Researcher: The target is XerD, a site-specific tyrosine recombinase from Streptococcus halichoeri. Its site spans several helices and loops, where exposed aromatic side chains lie among arginines and glutamines. The binder is a 67-residue miniprotein with three helices.

Target sequence: MIHLIEDFLTSRQLSTNSQKAYRYDLKQFLALTKDQLTPFKLELYKQSVAQLSLSARKRKYSAVNQFLHYLYQIGYCDRFMQLDETIRLQRSSEQDYQLRDLTVLEKESKHTVGQLIALLIYHLGLTPSQIAMLKQDDIDLNFNVLSTRTAKQVQVLSLPKLLPTFLAPFMDSQKTYLIEHHGQPYSRQWYFQQLRLFLVAVNCADLSAQSLRQQFILAQKAQGASLLAISQQLGLKSPVTLEKYFK

Starting binder: QDDDEDDDFNDRRFYRRLDRVFDDIERLEGSGNDDGPELQALITELNGLLFWLDEDEAREYLRRRMR

Predicted starting complex, target first:
């Protein structure tokens, strides 16, 4: 496919500087996608350039999109594809945007760790990483508050009335972490398995940590929370990732 | 399952799970099935697993798999 870059550049009326920049960007694009121009690989490419400046990202999108259009025009690709600002590592299903009745998560369960993880995600929007790093000192059941940290900010969250009941058995002044093994958090695999065991036990095997957070977003929207308010609670860098829930 | 999964702080087994799902997606797309329910289920699973990584870790993983 690299030789198609030169064919494309000769077919365009670009300045010498634009040709040089496009050649660099397109060579990088083909290397990163491993010459496999699929919707999945295009989404991975978008993720790989997401942290660049707006101007750099816009230039790369323009170069790649013009090249993809060219490949479609000459019949090399049988499907029109392009990069857009929408992040779609997966196709959204109707189920991803449907608020579910998840009161079943509150039923008595022997899988107490998995249940706590599920409830912290569903009611507070916490990520598994935040839950694993939660400390005893982050939680005050006298004032029903929980402190959480993102990369650069600390937030204090009010606990919904039911959460203290599920947190209380895990409170222990002799421990550092809320959920710990020998003074340290468990492995990611361990928390994943705990959540999985609980969800299967309550007939929610189709749910995941990610879908529970999506249900949190939908529940907040249903209660009248703004896109900005939810974005701030989740510690998101940009509210754009929430726009799909509000249209 | 190894007994050290419960006591092991490293993420070796979690990343192997990520790798298996990613490999299955690439194999399915390589066979020309790039828009179907099986592929969508695998991508959903991948996104669910990536959610367990923080943003920098997830980005590094995806970039490594694209090399």
């Amino acid at each position: 496919m690299i030789h198609l870059i030169e064919d494309f550049l000769t077919s365009r009326q670009l300045s010498t500087n634009s040709q040089k920049a496009y050649r660099y960007d397109l060579k990088q694009f083909l290397a990163l996608t491993k010459d496999q121009l699929t919707p999945f690989k295009l989404e991975l490419y978008k993720q790989s350039v997401a942290q660049l400046s707006l101007s750099a990202r816009k230039r790369k999108y323009s170069a790649v999109n013009q090249f993809l259009h060219y490949l479609y025009q000459i019949g090399y690709c049988d499907r029109f594809m392009q990069l857009d600002e929408t992040i779609r590592l997966q196709r959204s299903s109707e189920q991803d945007y449907q608020l579910r009745d998840l009161t079943v998560l509150e039923k008595e369960s022997k899988h107490t760790v998995g249940q706590l993880i599920a409830l912290l995600i569903y009611h507070l929007g916490l990520t598994p990483s935040q839950i694993a790093m939660l400390k005893q000192d982050d939680i005050d059941l006298n004032f029903n508050v929980l402190s959480t940290r993102t990369a650069k900010q600390v937030q204090v969250l009010s606990l919904p009335k039911l959460l203290p009941t599920f947190l209380a058995p895990f409170m222990d002044s002799q421990k550092t972490y809320l959920i710990e093994h020998h003074g340290q958090p468990y492995s990611r695999q361990w928390y994943f398995q705990q959540l999985r065991l609980f969800l299967v036990a309550v007939n929610c095997a189709d749910l995941s940590a990610q879908s529970l957070r999506q249900q949190f977003i939908l529940a907040q929207k249903a209660q009248g929370a703004s896109l900005l308010a939810i974005s701030q609670q989740l510690g998101l860098k940009s509210p754009v990732t929430l726009e799909k829930y509000f249209k | 399952q190894d007994d050290d999964e419960d006591d092991d702080f490293n993420d070796r087994r979690f990343y192997r799970r990520l790798d298996r799902v990613f490999d299955d997606i690439e194999r399915l797309e390589g066979s020309g099935n790039d828009d179907g329910p099986e592929l969508q289920a695998l991508i959903t699973e991948l996104n669910g697993l990536l959610f367990w990584l923080d943003e920098d870790e997830a980005r590094e993983y995806l970039r490594r798999r694209m090399r």

Modeller: All the structures and binding effects here come from computation, not measurement.

Researcher: The starting binder is the template until a variant improves on it. What about L62V and M66V in helix 3? Both original residues rest on target Leu44, and Met66 also reaches target Leu32 and Tyr45.

Modeller: Predicted binding is about the same, so the template stays. The pose shifts, putting Val62 against target Tyr72 and Phe80, while Val66 grazes target His69, Gln73 and Phe80. New packing may offset what is lost.

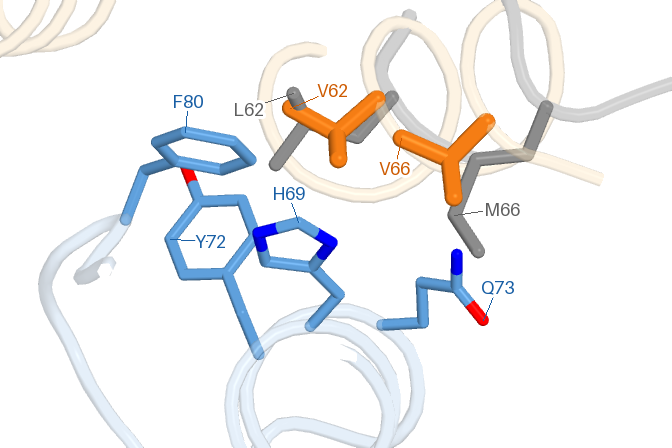
L62V and M66V near target His69, Tyr72, Gln73 and Phe80, with the old binder overlaid on the new pose (old side chains gray, new ones orange, target residues blue). These views use one predicted model apiece and draw its polar contacts as dashes; the text goes by what most predictions agree on, which may be fewer bonds.

Researcher: And D7H, N47V and M66Y? Loop residue Asp7 has no stable partner, Asn47 in helix 2 touches target Leu89, and Met66 meets target Leu32, Leu44 and Tyr45.

Modeller: The combination is predicted to weaken binding and is dropped. The variant cannot be placed reliably, so contacts cannot show which replacement is responsible.

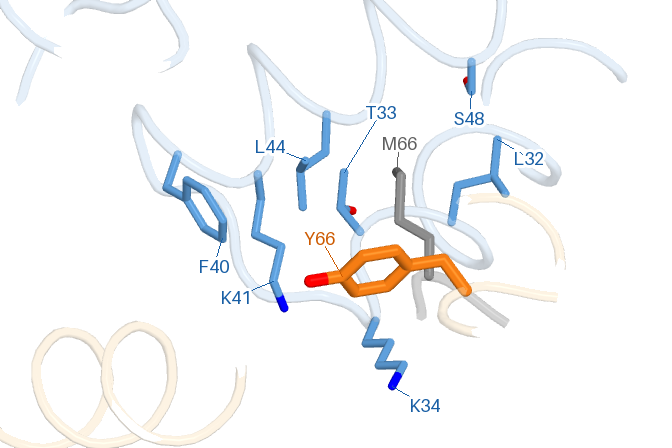
M66Y overlaid on the earlier pose, near target Leu32, Phe40 and Leu44.

Researcher: What do F14D, T44D and L53E do? Phe14 in helix 1 lies against target Arg188, Gln189 and Phe192. Thr44 in helix 2 hydrogen-bonds to target Gln90, and loop residue Leu53 touches target Arg188.

Modeller: The variant is level by the score and is not kept. It adopts a different pose: Asp14 has no lasting contact, Asp44 forms a salt bridge with target Arg196, and Glu53 skims target Leu236, Thr241 and Lys244. The tie therefore says little about what the original pose tolerates.

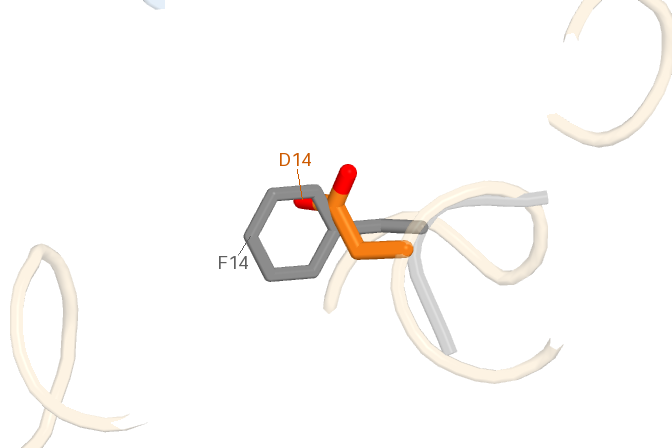
F14D with the old binder overlaid on the new pose and no target residue near enough to draw.

Researcher: How about D8A and R67Q, both in loops? Asp8 only brushes target Ser187, and Arg67 makes no consistent contact.

Modeller: Predicted binding is stronger, and this becomes the template. In a shifted pose, Ala8 sits against target His181 and Tyr186 and pairs backbone to backbone with target Ser187. Gln67 grazes target Lys34. Removing a charge may let the acidic loop settle onto the target, though neither replacement is tested alone.

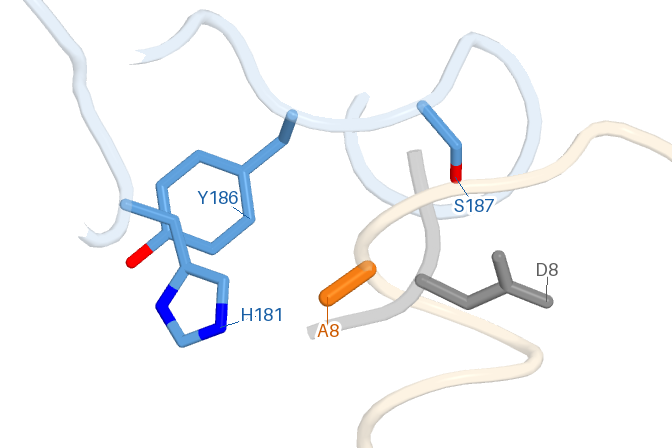
D8A beside target His181, Tyr186 and Ser187, with the old binder overlaid on the new pose.

Researcher: And D11R with F51L? Asp11 in helix 1 forms a salt bridge with target Arg188 and hydrogen-bonds to the target backbone there and at Gln189. Phe51 in helix 2 nestles against target Pro128, Ala209, Gln210 and Arg213.

Modeller: The pair is computed to be highly unfavorable and is discarded. No trustworthy pose emerges. Arg11 would plausibly repel target Arg188, and leucine may fill the ring's space poorly, but these effects cannot be separated.

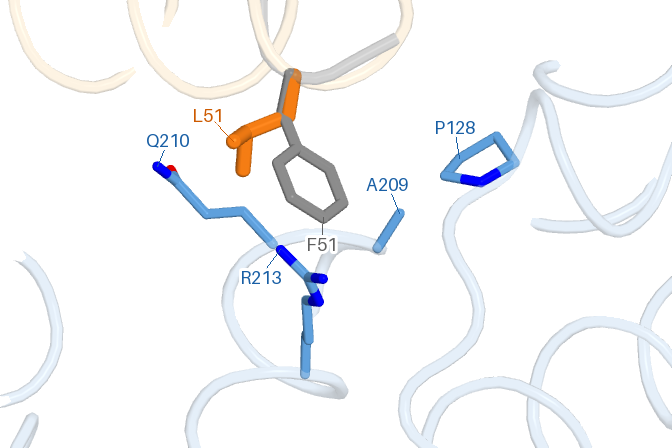
F51L overlaid on the earlier pose, among target Pro128, Ala209, Gln210 and Arg213.

Researcher: What about D11E, R13Q and L62E? Asp11 engages target Arg188 and Gln189, nearby Arg13 leans on target Gln189, and Leu62 touches target Leu44.

Modeller: This variant is inferior by the score, so the template stands. Glu11 keeps the salt bridge but loses the hydrogen bonds to the backbone, while Gln13 and Glu62 disengage. The pose shifts, and the binder loop loses backbone bonds to target Ser187. Glutamate may be too long for aspartate's role, although the other replacements could contribute.

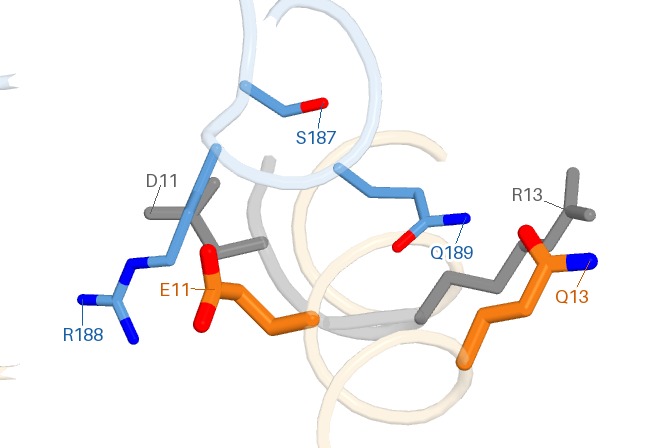
D11E and R13Q beside target Ser187, Arg188 and Gln189.

Researcher: And I43M alone? Ile43 in helix 2 rests on target Phe40.

Modeller: It is predicted to strengthen binding and joins the template. Met43 contacts the same ring, so no new partner explains the gain. Its flexible, unbranched side chain may simply fit the aromatic surface better.

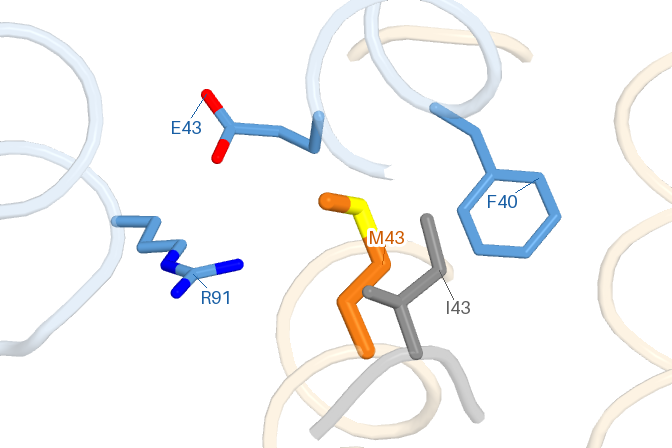
I43M near target Phe40, Glu43 and Arg91.

Researcher: What happens with D7S and N47S? Asp7 now has a backbone hydrogen bond with target Ser187 and touches target Gln189. Asn47 hydrogen-bonds to target Gln47.

Modeller: The pair is computed to be favorable, and both carry forward. Ser47 touches target Leu89 and hydrogen-bonds to target Gln210. Ser7 makes only glancing contacts, but binder Asp6 takes over the backbone pairing with target Ser187 and lies against target His181 and Tyr186. Either the new hydrogen bond or the rearranged loop could account for the gain.

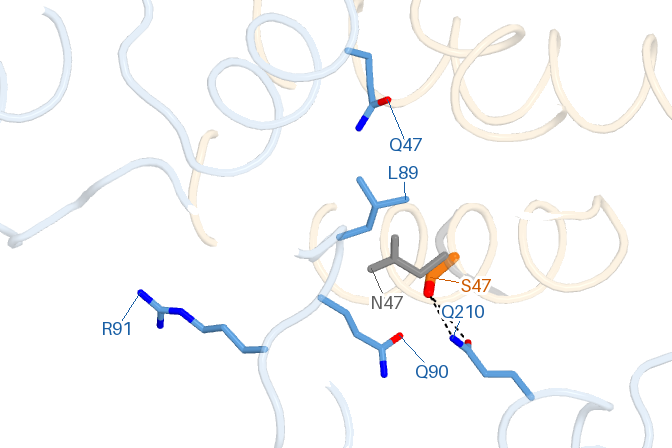
N47S among target Gln47, Leu89 and Gln210.

Researcher: How do A8Y, N33R and G48N fare? Ala8 touches target Pro185 and bonds to its backbone, and loop residue Asn33 has no regular partner. Gly48 in helix 2 has a backbone hydrogen bond with target Gln210.

Modeller: The variant is superior by the score and becomes the template. Tyr8 lies against target Met133 and Pro185, Asn48 hydrogen-bonds to target Ser208, and Arg33 remains unengaged. The larger side chains at 8 and 48 probably help by reaching more surface, though neither is isolated.

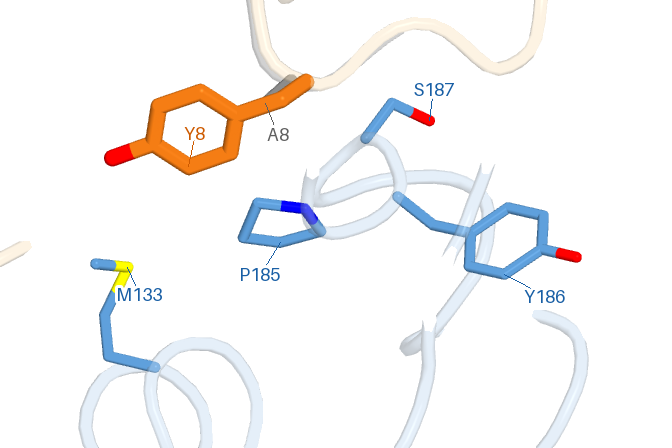
A8Y near target Met133, Pro185, Tyr186 and Ser187.

Researcher: And Y8S, F51Q and L62N? Tyr8 has those contacts, Phe51 still meets target Pro128, Ala209, Gln210 and Arg213, and Leu62 now touches target Gln47.

Modeller: Predicted binding is much weaker, and the template is retained. There is no dependable pose. Each replacement trades a large, mostly nonpolar side chain for a polar one, so lost packing is a reasonable guess.

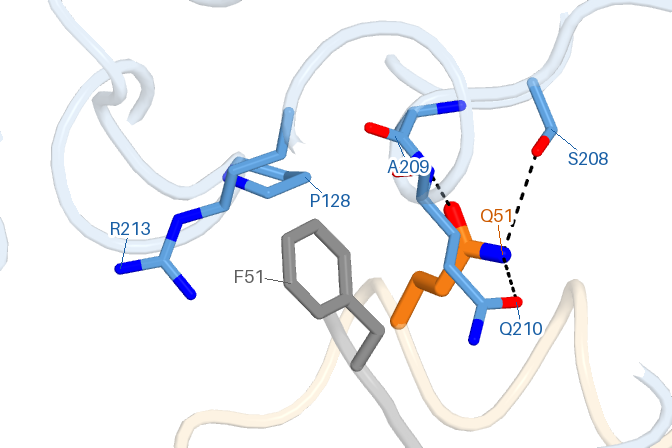
F51Q among target Pro128, Ala209, Gln210 and Arg213.

Researcher: What about R17W and L50Y? Arg17 in helix 1 lies on target Phe192, near the like charge of target Arg196. Leu50 in helix 2 just reaches target Leu89.

Modeller: The pair is computed to be roughly neutral and is not adopted. Trp17 contacts target Gln189 and Phe192, and Tyr50 meets target Gln47. Binder Asp6 loses packing, which may cancel any benefit from removing the charge repulsion.

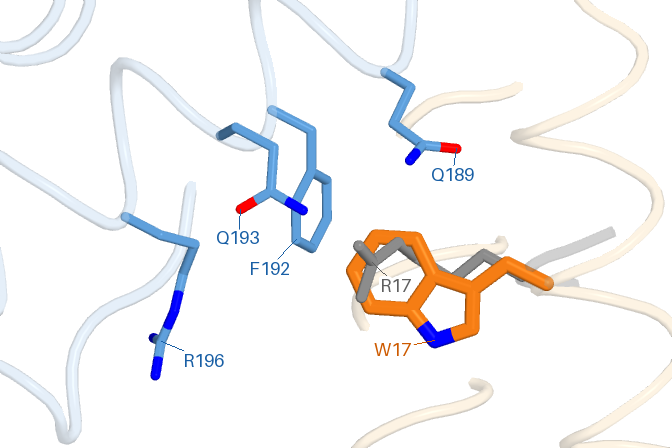
R17W near target Gln189, Phe192 and Arg196.

Researcher: And Q1Y, T44S and W52F? Terminal Gln1 has no stable contact, and Thr44 touches target Gln90. Trp52 in helix 2 sits among target Pro128, Arg188, Tyr191, Phe192, Leu195 and Ala209.

Modeller: This variant is far inferior by the score and is set aside. Phe52 keeps a backbone hydrogen bond with target Arg188 but loses packing against it and target Leu195. Ser44 grazes target Arg91, and Tyr1 stays free. The smaller ring probably underfills the pocket, though T44S may also matter.

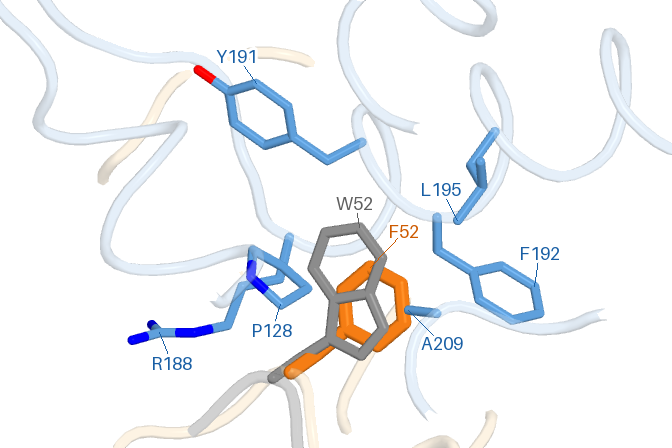
W52F among target Pro128, Arg188, Tyr191, Phe192, Leu195 and Ala209.

Researcher: What do S7D and M43I do? Ser7 lightly touches target His181, Tyr186 and Ser187, while Met43 rests on target Phe40 and Leu89.

Modeller: Restoring these starting residues is predicted to weaken binding, so Ser7 and Met43 stay. Asp7 regains its backbone bond with target Ser187, but binder Asp6 loses its own. Ile43 touches target Phe40, Leu89 and Gln90. The result fits the earlier preference for methionine, with a possible added cost in the loop.

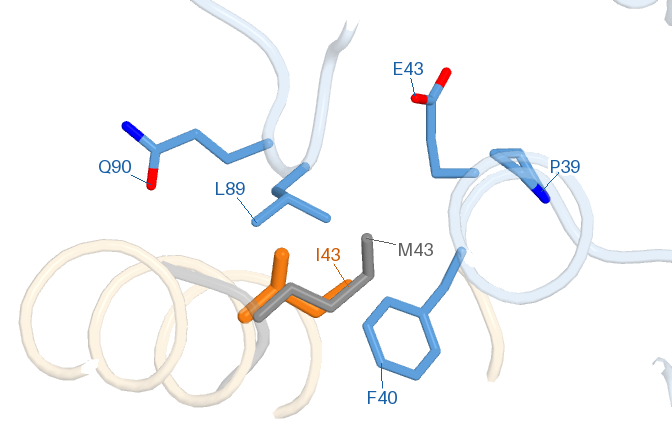
M43I near target Phe40, Leu89 and Gln90.

Researcher: And F14E alone? Phe14 still lies against target Arg188, Gln189 and Phe192.

Modeller: Predicted binding is far weaker, so Phe14 stays. No reliable pose results. This patch probably needs the ring's broad nonpolar face, which a carboxylate cannot supply even with an arginine nearby. The earlier tie involving F14D came with other replacements and a different pose.

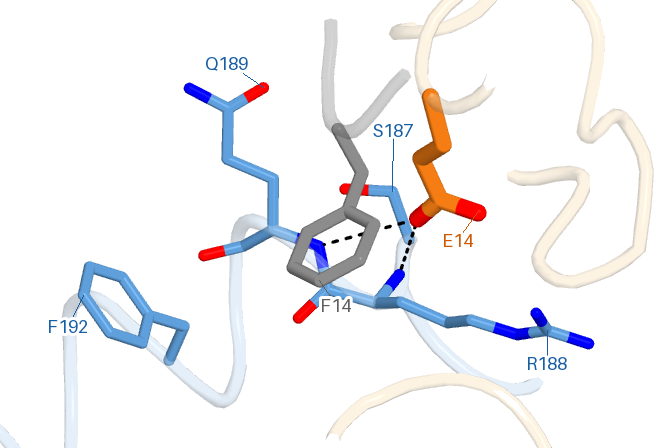
F14E beside target Arg188, Gln189 and Phe192.

Researcher: How about N10G and R17K? Loop residue Asn10 skims target Ser187, and Arg17 rests on target Phe192 near target Arg196.

Modeller: Predicted binding is essentially unchanged, and so is the template. Gly10 has no steady partner, while Lys17 still touches target Phe192. Arginine, lysine and tryptophan all provide that packing, which may explain the tolerance here.

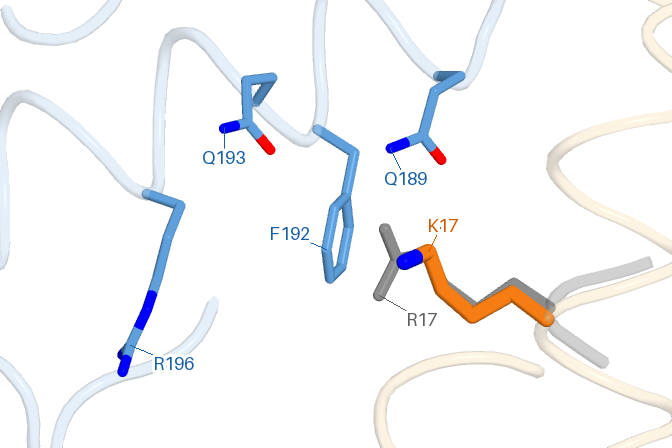
R17K near target Gln189, Phe192 and Arg196.

Researcher: And F9G, D34E and M43L? In the loops, Phe9 brushes target Gln184, while Asp34 touches target Thr38 and forms a salt bridge with target Arg79. Met43 meets target Phe40 and Leu89.

Modeller: The variant is comparable by the score and is not carried forward. Gly9 and Glu34 lack lasting contacts, and Leu43 sits against target Phe40 and Gln90. Leucine may substitute adequately, or new backbone bonds with target Gln90 may offset the losses.

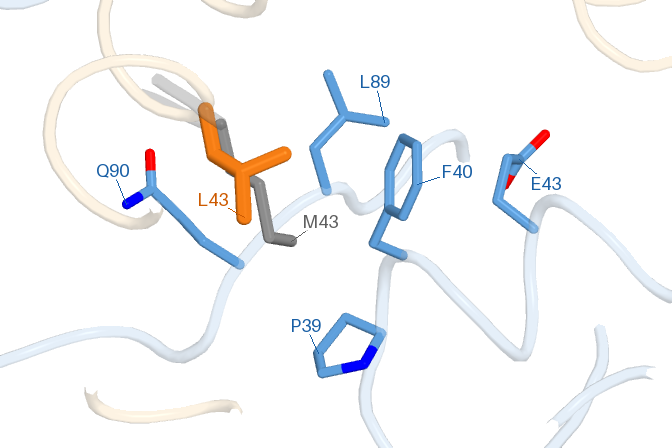
M43L near target Phe40, Leu89 and Gln90.

Researcher: Which design is best overall?

Modeller: It is the template that took in A8Y, N33R and G48N. Relative to the start, it carries D7S, D8Y, N33R, I43M, N47S, G48N and R67Q. Its predicted binding is much stronger, and its interface is modelled with confidence.

Final binder: QDDDEDSYFNDRRFYRRLDRVFDDIERLEGSGRDDGPELQALMTELSNLLFWLDEDEAREYLRRRMQ

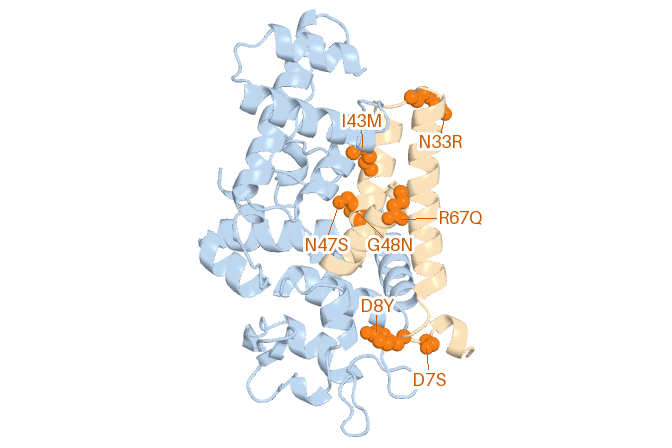
The final complex, with the target pale blue, the binder pale orange and side chains that differ from the start as orange spheres.

Researcher: What does this target want from a binder?

Modeller: The predictions favor aromatic side chains at binder positions 14, 51 and 52, covering the surface around target Pro128, Arg188, Phe192 and Ala209. Among these, only Phe14 is tested alone. Beside them, a short acidic residue at 11 appears to suit target Arg188. Against target Phe40, methionine is favored over isoleucine at binder position 43, with leucine tolerated in one combination.

The favored combinations also put small hydrogen-bonding residues at 47 and 48, facing target Gln210 and Ser208. They include tyrosine at 8, in a loop whose backbone pairs with target Ser187. Position 17 accepts several long or bulky side chains. The predictions argue against glutamate at 14 and, from combined replacements, against a smaller ring at 52, loss of the ring at 51, or a longer or positively charged residue at 11.